Designing a minibinder against a helical face of Cmr5

A protein surface that mixes aromatic and aliphatic side chains with charges and amides poses an awkward problem: a binder has to cover the greasy parts without leaving polar groups stranded away from water. The surface here belonged to Cmr5, a type III-B CRISPR module-associated protein from Teredinibacter turnerae.

Target sequence: MTQAIAQQQNQKRAASALKWLQDNKRTQFSSELKPKSAQFPVMIHSAGLGQACAFYKSRENGTAEKALYEKLSRWLTQEMDEPIYANTPTGQSDLLAAITTSSQDKYRLAQIEAQAYLFWIKHLAKAELAGSET

Starting binder, 67 residues: SRFRRLLNRFRNKLIAMLEDMTEEEAELFFGYMRYRIRGVDLSPDEREEIIARVMRAGRDYLERRRQ

The predicted pose of the binder on its target:
Amino acid sequence: MTQAIAQQQNQKRAASALKWLQDNKRTQFSSELKPKSAQFPVMIHSAGLGQACAFYKSRENGTAEKALYEKLSRWLTQEMDEPIYANTPTGQSDLLAAITTSSQDKYRLAQIEAQAYLFWIKHLAKAELAGSET
Amino acid sequence: SRFRRLLNRFRNKLIAMLEDMTEEEAELFFGYMRYRIRGVDLSPDEREEIIARVMRAGRDYLERRRQ
Repeated sequence: MTQAIAQQQNQKRAASALKWLQDNKRTQFSSELKPKSAQFPVMIHSAGLGQACAFYKSRENGTAEKALYEKLSRWLTQEMDEPIYANTPTGQSDLLAAITTSSQDKYRLAQIEAQAYLFWIKHLAKAELAGSET
Repeated sequence: SRFRRLLNRFRNKLIAMLEDMTEEEAELFFGYMRYRIRGVDLSPDEREEIIARVMRAGRDYLERRRQ
């Protein structure tokens, strides 16, 4: 049961990432999803979750970076089974804001989860968008 | 032929993706790949044959990588 739950969490990451990519195949930023999704986990590794998120969030609406930030933000604050940053009283959920107001223990967990989630975004972008267009 | 083109395409795609994966991650990606191959416009027997060959190639790659 417990091992099945852990495997289910990784399957849920993959399913969420796949659906999001399929929903965004025909957006104007879709041609940038492969390179920008590959860059995000690298930037988290080199500069940390907070700085990488600030950079991606700072891009204009309608860019792949902004869309990737928003998806990661929804995953960590709302969509995963036990959201690391769940204790926001209202519907205001923003990852970068949560990072700046939460404990360092939560930050470490968030960085691990972000890497686990973005792994699927990156690899599924390569798999799904390679048959589309560039 | 269309069968051979799709076989090569899926096999090459799988091997390229496996380079970055742990064996645990690879098992989930095998599931994804089977799902994608089963959605291809070929007969069911042809789909299962592509799956068998692609999965064999992927597992052979992982075994060689262990060395």

All structures were computed, and each change in binding reflects how a predictive model judged that variant's interface, with nothing measured. Each round mutated the best design so far, called the reference.

Round 1 tried K13L in the binder's first helix, where the lysine only grazed the target's A127 and A130. The mutation was predicted to be neutral and was not kept. Leucine settled against A127, but binder Y32 lost its packing and binder R36 its salt bridge with target E128, so gains and losses may have cancelled.

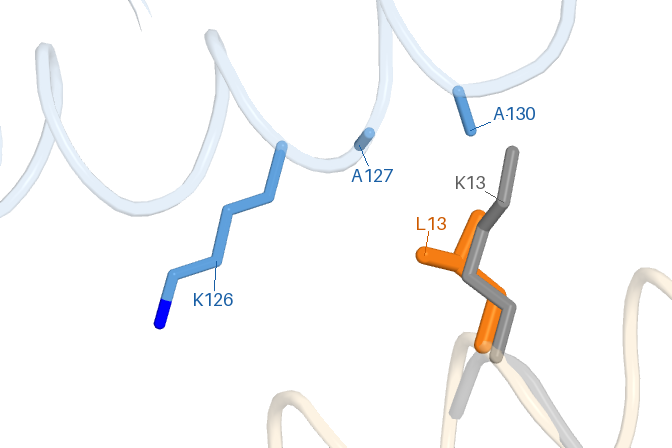
K13L beside target K126, A127 and A130, with the old side chain gray, the new one orange and target residues blue. These views use one predicted model apiece and draw its polar contacts as dashes; some don't hold up in repeat predictions, and the text doesn't count them.

In round 2, M17H replaced a first-helix methionine that rested on target K126. The modelled interaction got much stronger, and this became the reference. Histidine kept that contact while packing against and hydrogen bonding to target H123. Nearby, binder D20 gained a salt bridge to target K122 and its own hydrogen bond to H123. A compact polar ring probably helped organize a network that methionine could not join.

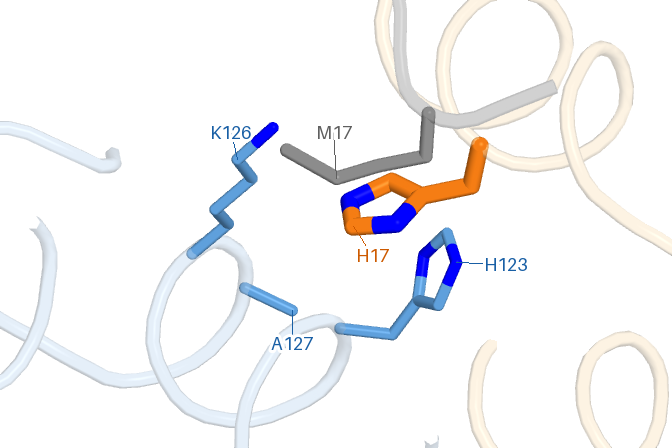
M17H with target H123, K126 and A127.

Round 3 tested R36Y in the second helix. The arginine formed a salt bridge with target E128 and hydrogen bonded to T134 and the A127 backbone. The change was predicted to be deleterious and was dropped. Tyrosine packed on target L18 and A127 and bonded to the L124 backbone, but binder Y32 lost its A127 contact and its hydrogen bond to E128. The new ring may have crowded its neighbor.

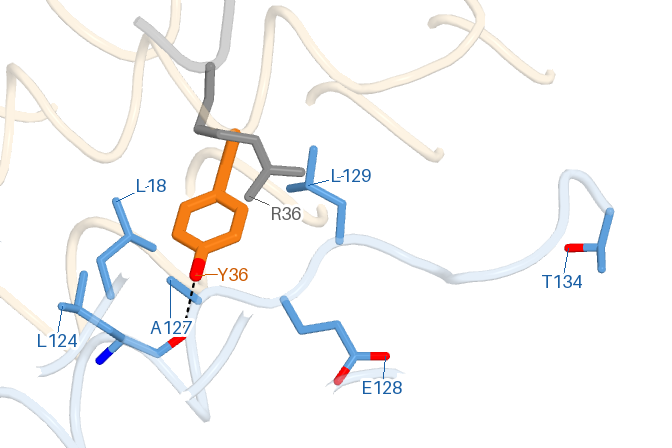
R36Y among target L18, L124, A127, E128 and T134.

E25M, in round 4, changed a second-helix glutamate lying against target F119 and W120. The modelled interaction weakened, so glutamate stayed. Methionine touched the same rings, while binder D20 stopped packing on target H123. Those contacts do not clearly explain the result, but a greasier side chain was no help here.

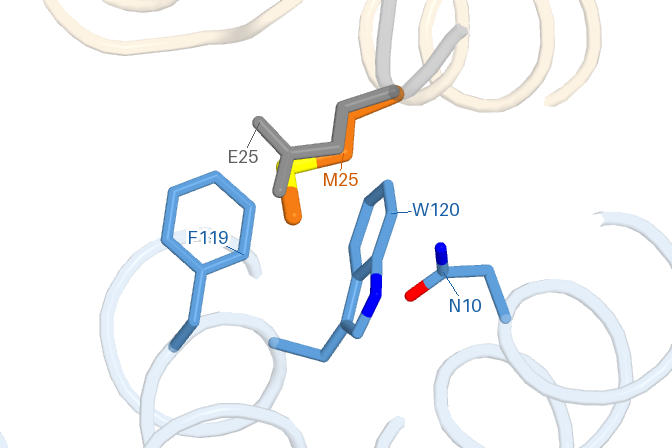
E25M next to target N10, F119 and W120.

Round 5 combined E25D+Y32M. Binder E25 lay on target F119 and W120, while Y32, also in the second helix, packed against L18, L124, A127 and E128 and hydrogen bonded to E128. The pair was predicted to be strongly deleterious and was discarded. Aspartate kept the aromatic contacts and added a hydrogen bond to target N10. Methionine touched target A14, L18 and L124 but let go of A127 and E128. Losing tyrosine was a plausible cause, though the mutations were not separated.

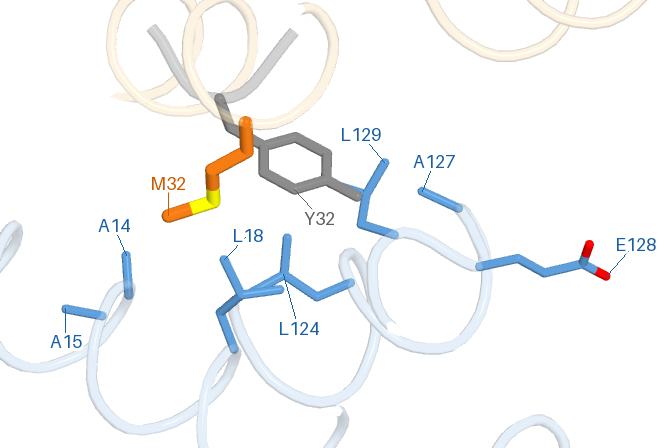
Y32M from round 5, with target A14, L18, L124, A127 and E128.

Round 6 paired E27L+Y32M, changing that tyrosine and a second-helix glutamate that only brushed target Q7. The modelled interaction got much weaker, and the reference stood. Leucine found no lasting partner, methionine again missed target A127 and E128, the binder shifted, and its R36 lost the salt bridge to E128. Suspicion fell on Y32M, the mutation shared with round 5.

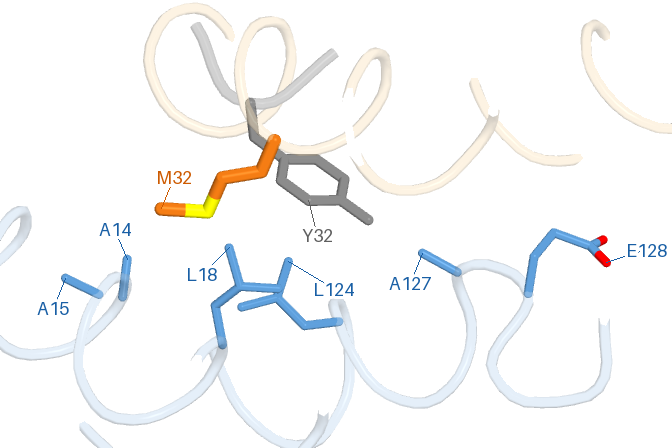
Y32M from round 6, near target A14, L18, L124, A127 and E128.

Round 7 made H17W, at the histidine that bonded to target H123 and packed on H123 and K126. This was predicted to be highly deleterious and was rejected. The binder could not be placed reliably, so no new contacts could be read. The larger indole may have been unable to fit or to reproduce histidine's hydrogen bonding.

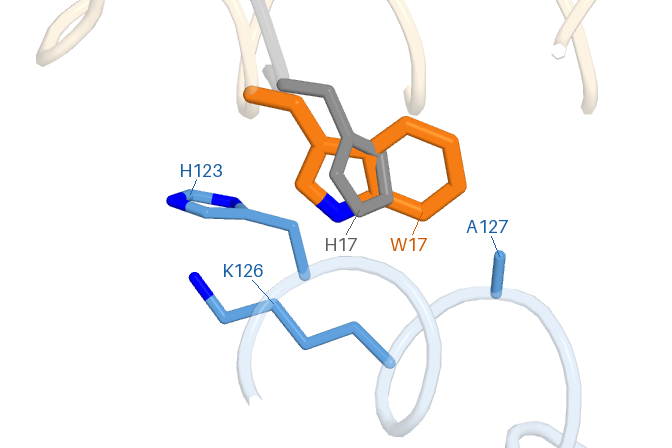
H17W alongside target H123, K126 and A127.

Round 8 brought E24D+L28V to the second helix. Binder E24 hydrogen bonded to target Q3, and L28 sat against Q7, N10, Q11 and W120. The modelled interaction became far stronger, and both mutations entered the reference. Aspartate kept the bond and also packed on Q3, while valine retained all of leucine's partners except Q7. Elsewhere, binder K13 bonded to the target's A127 backbone and binder M21 reached W120. Shorter side chains may have let the helices seat more snugly, but neither mutation could be credited alone.

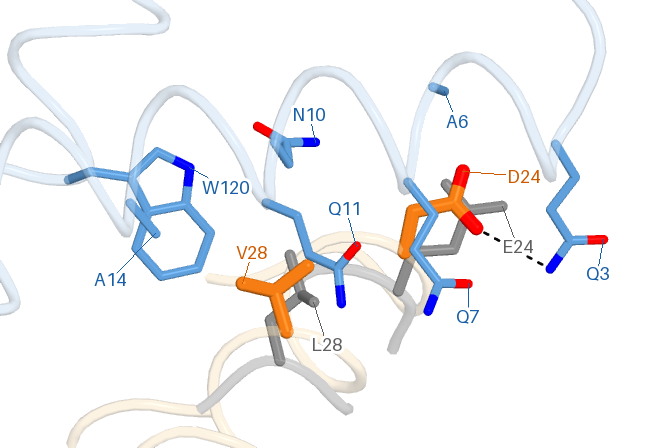
E24D+L28V with target Q3, Q7, N10, Q11 and W120.

E27Y+Y32L followed in round 9. Binder E27 skimmed target Q7, and Y32 still spanned L18, L124, A127 and E128. The prediction was strongly deleterious, and neither mutation was kept. The tyrosine at 27 hardly met Q7, leucine at 32 held only L124, and the newly gained contacts of binder K13 and M21 vanished. Leucine probably lacked the reach for this patch, although E27Y may have contributed.

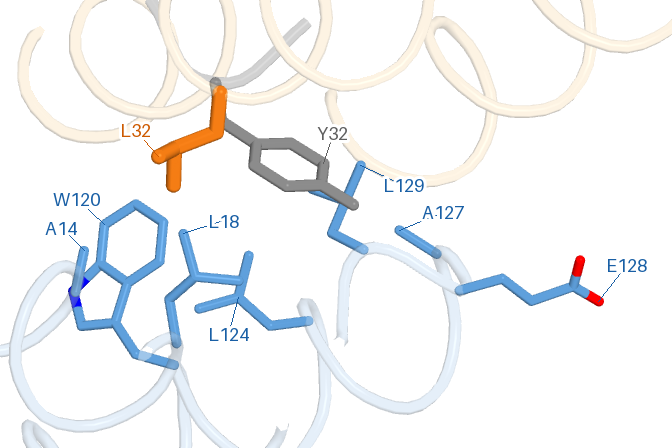
Y32L facing target L18, L124, A127 and E128.

In round 10, D20H altered the first-helix aspartate that paired with target K122 and both bonded to and packed on H123. The modelled interaction got weaker, so aspartate remained. Histidine made only glancing contact with target F119 and H123, suggesting that the carboxylate was what secured this spot.

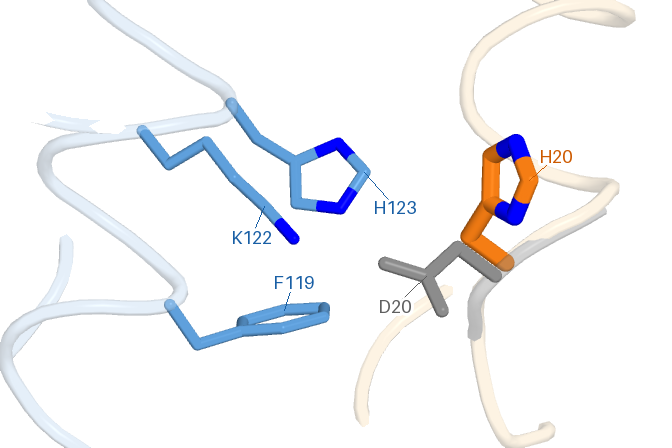
D20H near target F119, K122 and H123.

Round 11 tried A16E, at a first-helix alanine with no consistent target contact. It was predicted to be neutral and was left out. Glutamate formed a salt bridge with target K126, while binder K13 lost its bond to the A127 backbone. That trade, or the modest value of an exposed ion pair, could explain the result.

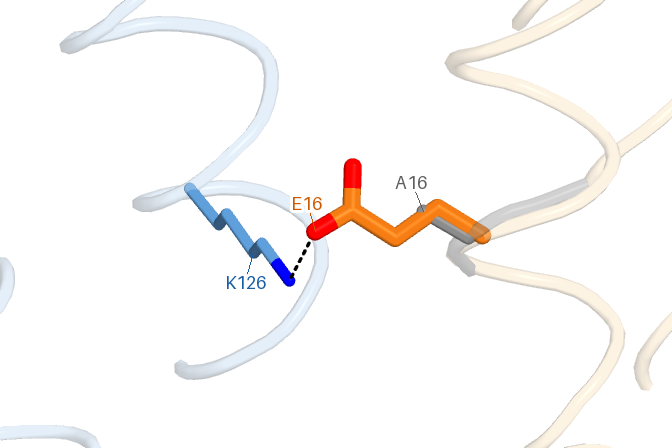
A16E and target K126.

Round 12 joined K13L+D20E. Binder K13 bonded to the target's A127 backbone, and D20 engaged K122 and H123. The modelled interaction was essentially unchanged, as was the reference. Leucine swapped the hydrogen bond for packing on A127, and glutamate preserved aspartate's contacts, consistent with charge mattering more than length at position 20.

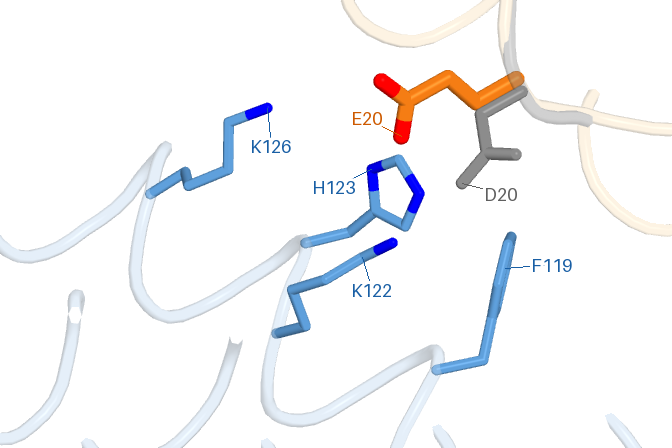
D20E from round 12, with target F119, K122, H123 and K126.

Round 13 tested Y32R by itself, replacing the ring that covered target L18, L124 and A127 and bonded to E128. The modelled interaction weakened sharply, and tyrosine stayed. No dependable binding arrangement emerged. Arginine could in principle pair with E128, but its charge was probably a poor match for the neighboring leucines.

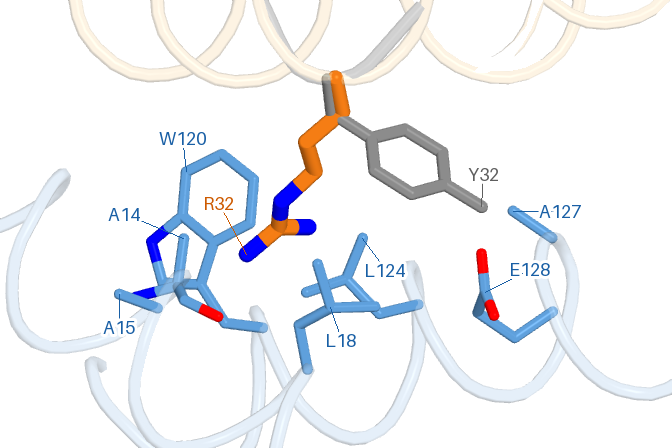
Y32R laid onto the reference pose, among target L18, L124, A127 and E128.

E27G, in round 14, removed the side chain that brushed target Q7. The predicted effect was neutral, and it was not adopted. Glycine stayed just as marginal to Q7. The glutamate thus seemed dispensable, pointing further toward Y32 in rounds 6 and 9.

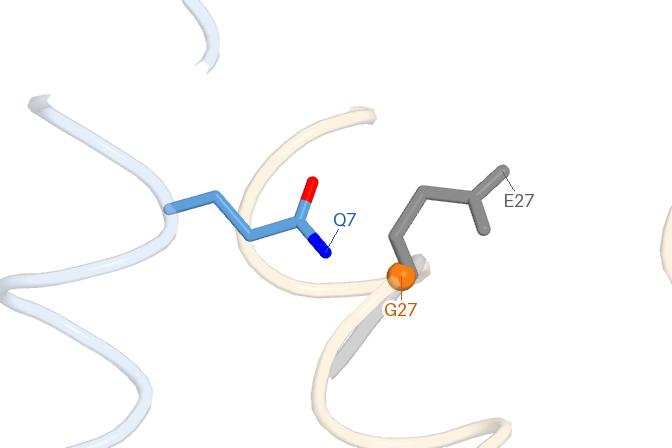
E27G beside target Q7.

Round 15 combined N12D+D20E in the first helix, where N12 had no regular partner and D20 held target K122 and H123. The modelled interaction stayed about level, and the reference was retained. Aspartate at 12 remained out of contact, and glutamate at 20 again did the same job as aspartate.

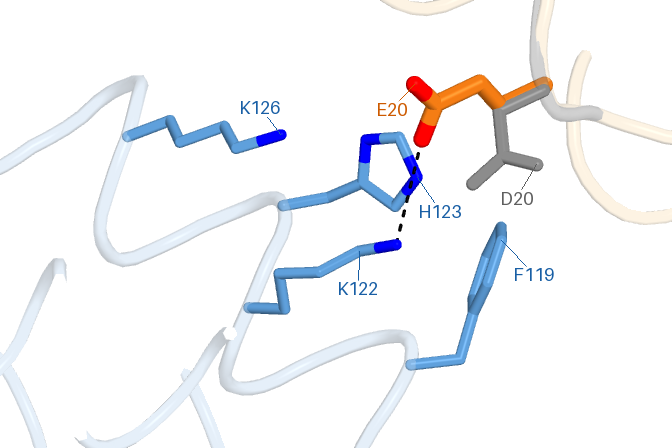
D20E from round 15, beside target F119, K122, H123 and K126.

Round 16 made R9K+R34K, one in each of the first two helices, at arginines without persistent target contacts. The pair was predicted to be neutral and was not carried forward. Binder K9 touched target E133 and K34 engaged nothing, as might suit charge-preserving swaps outside the main interface.

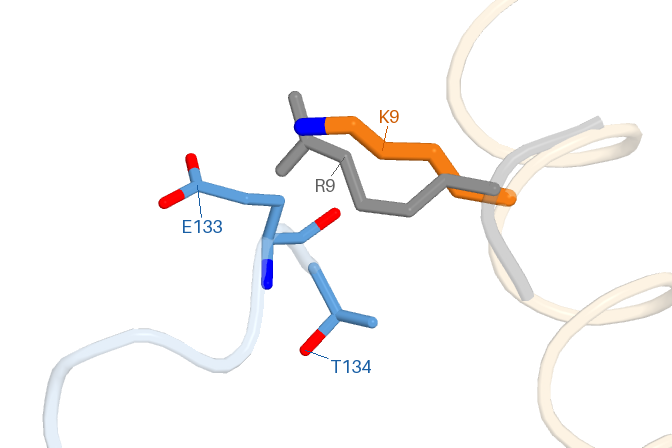
R9K near target E133 and T134.

The best design was the round 8 reference, carrying M17H+E24D+L28V. Its interface was confidently modelled, and its predicted interaction was far stronger than the starting binder's.

Final sequence: SRFRRLLNRFRNKLIAHLEDMTEDEAEVFFGYMRYRIRGVDLSPDEREEIIARVMRAGRDYLERRRQ

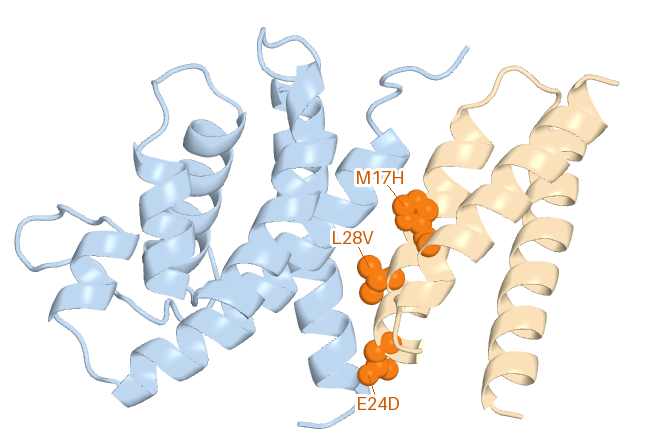
The final complex, with the target pale blue, the binder pale orange and side chains that differ from the start as orange spheres.

For this target, the predictions favored histidine at binder position 17 and either acidic residue at 20, together engaging the target's K122, H123 and K126. They favored tyrosine at 32, its ring covering target L18, L124 and A127 and its hydroxyl reaching E128. Binder M21, E25 and F29 lay over the patch formed by target F119, W120 and L124, while the shorter D24 and V28, tested only together, suited the region around target Q3, N10 and Q11. Binder positions 9, 12, 13, 16, 27 and 34 looked tolerant but offered no predicted gain. The changes to avoid were tryptophan at 17, histidine at 20, methionine at 25, tyrosine at 36, and any of the tested replacements for Y32.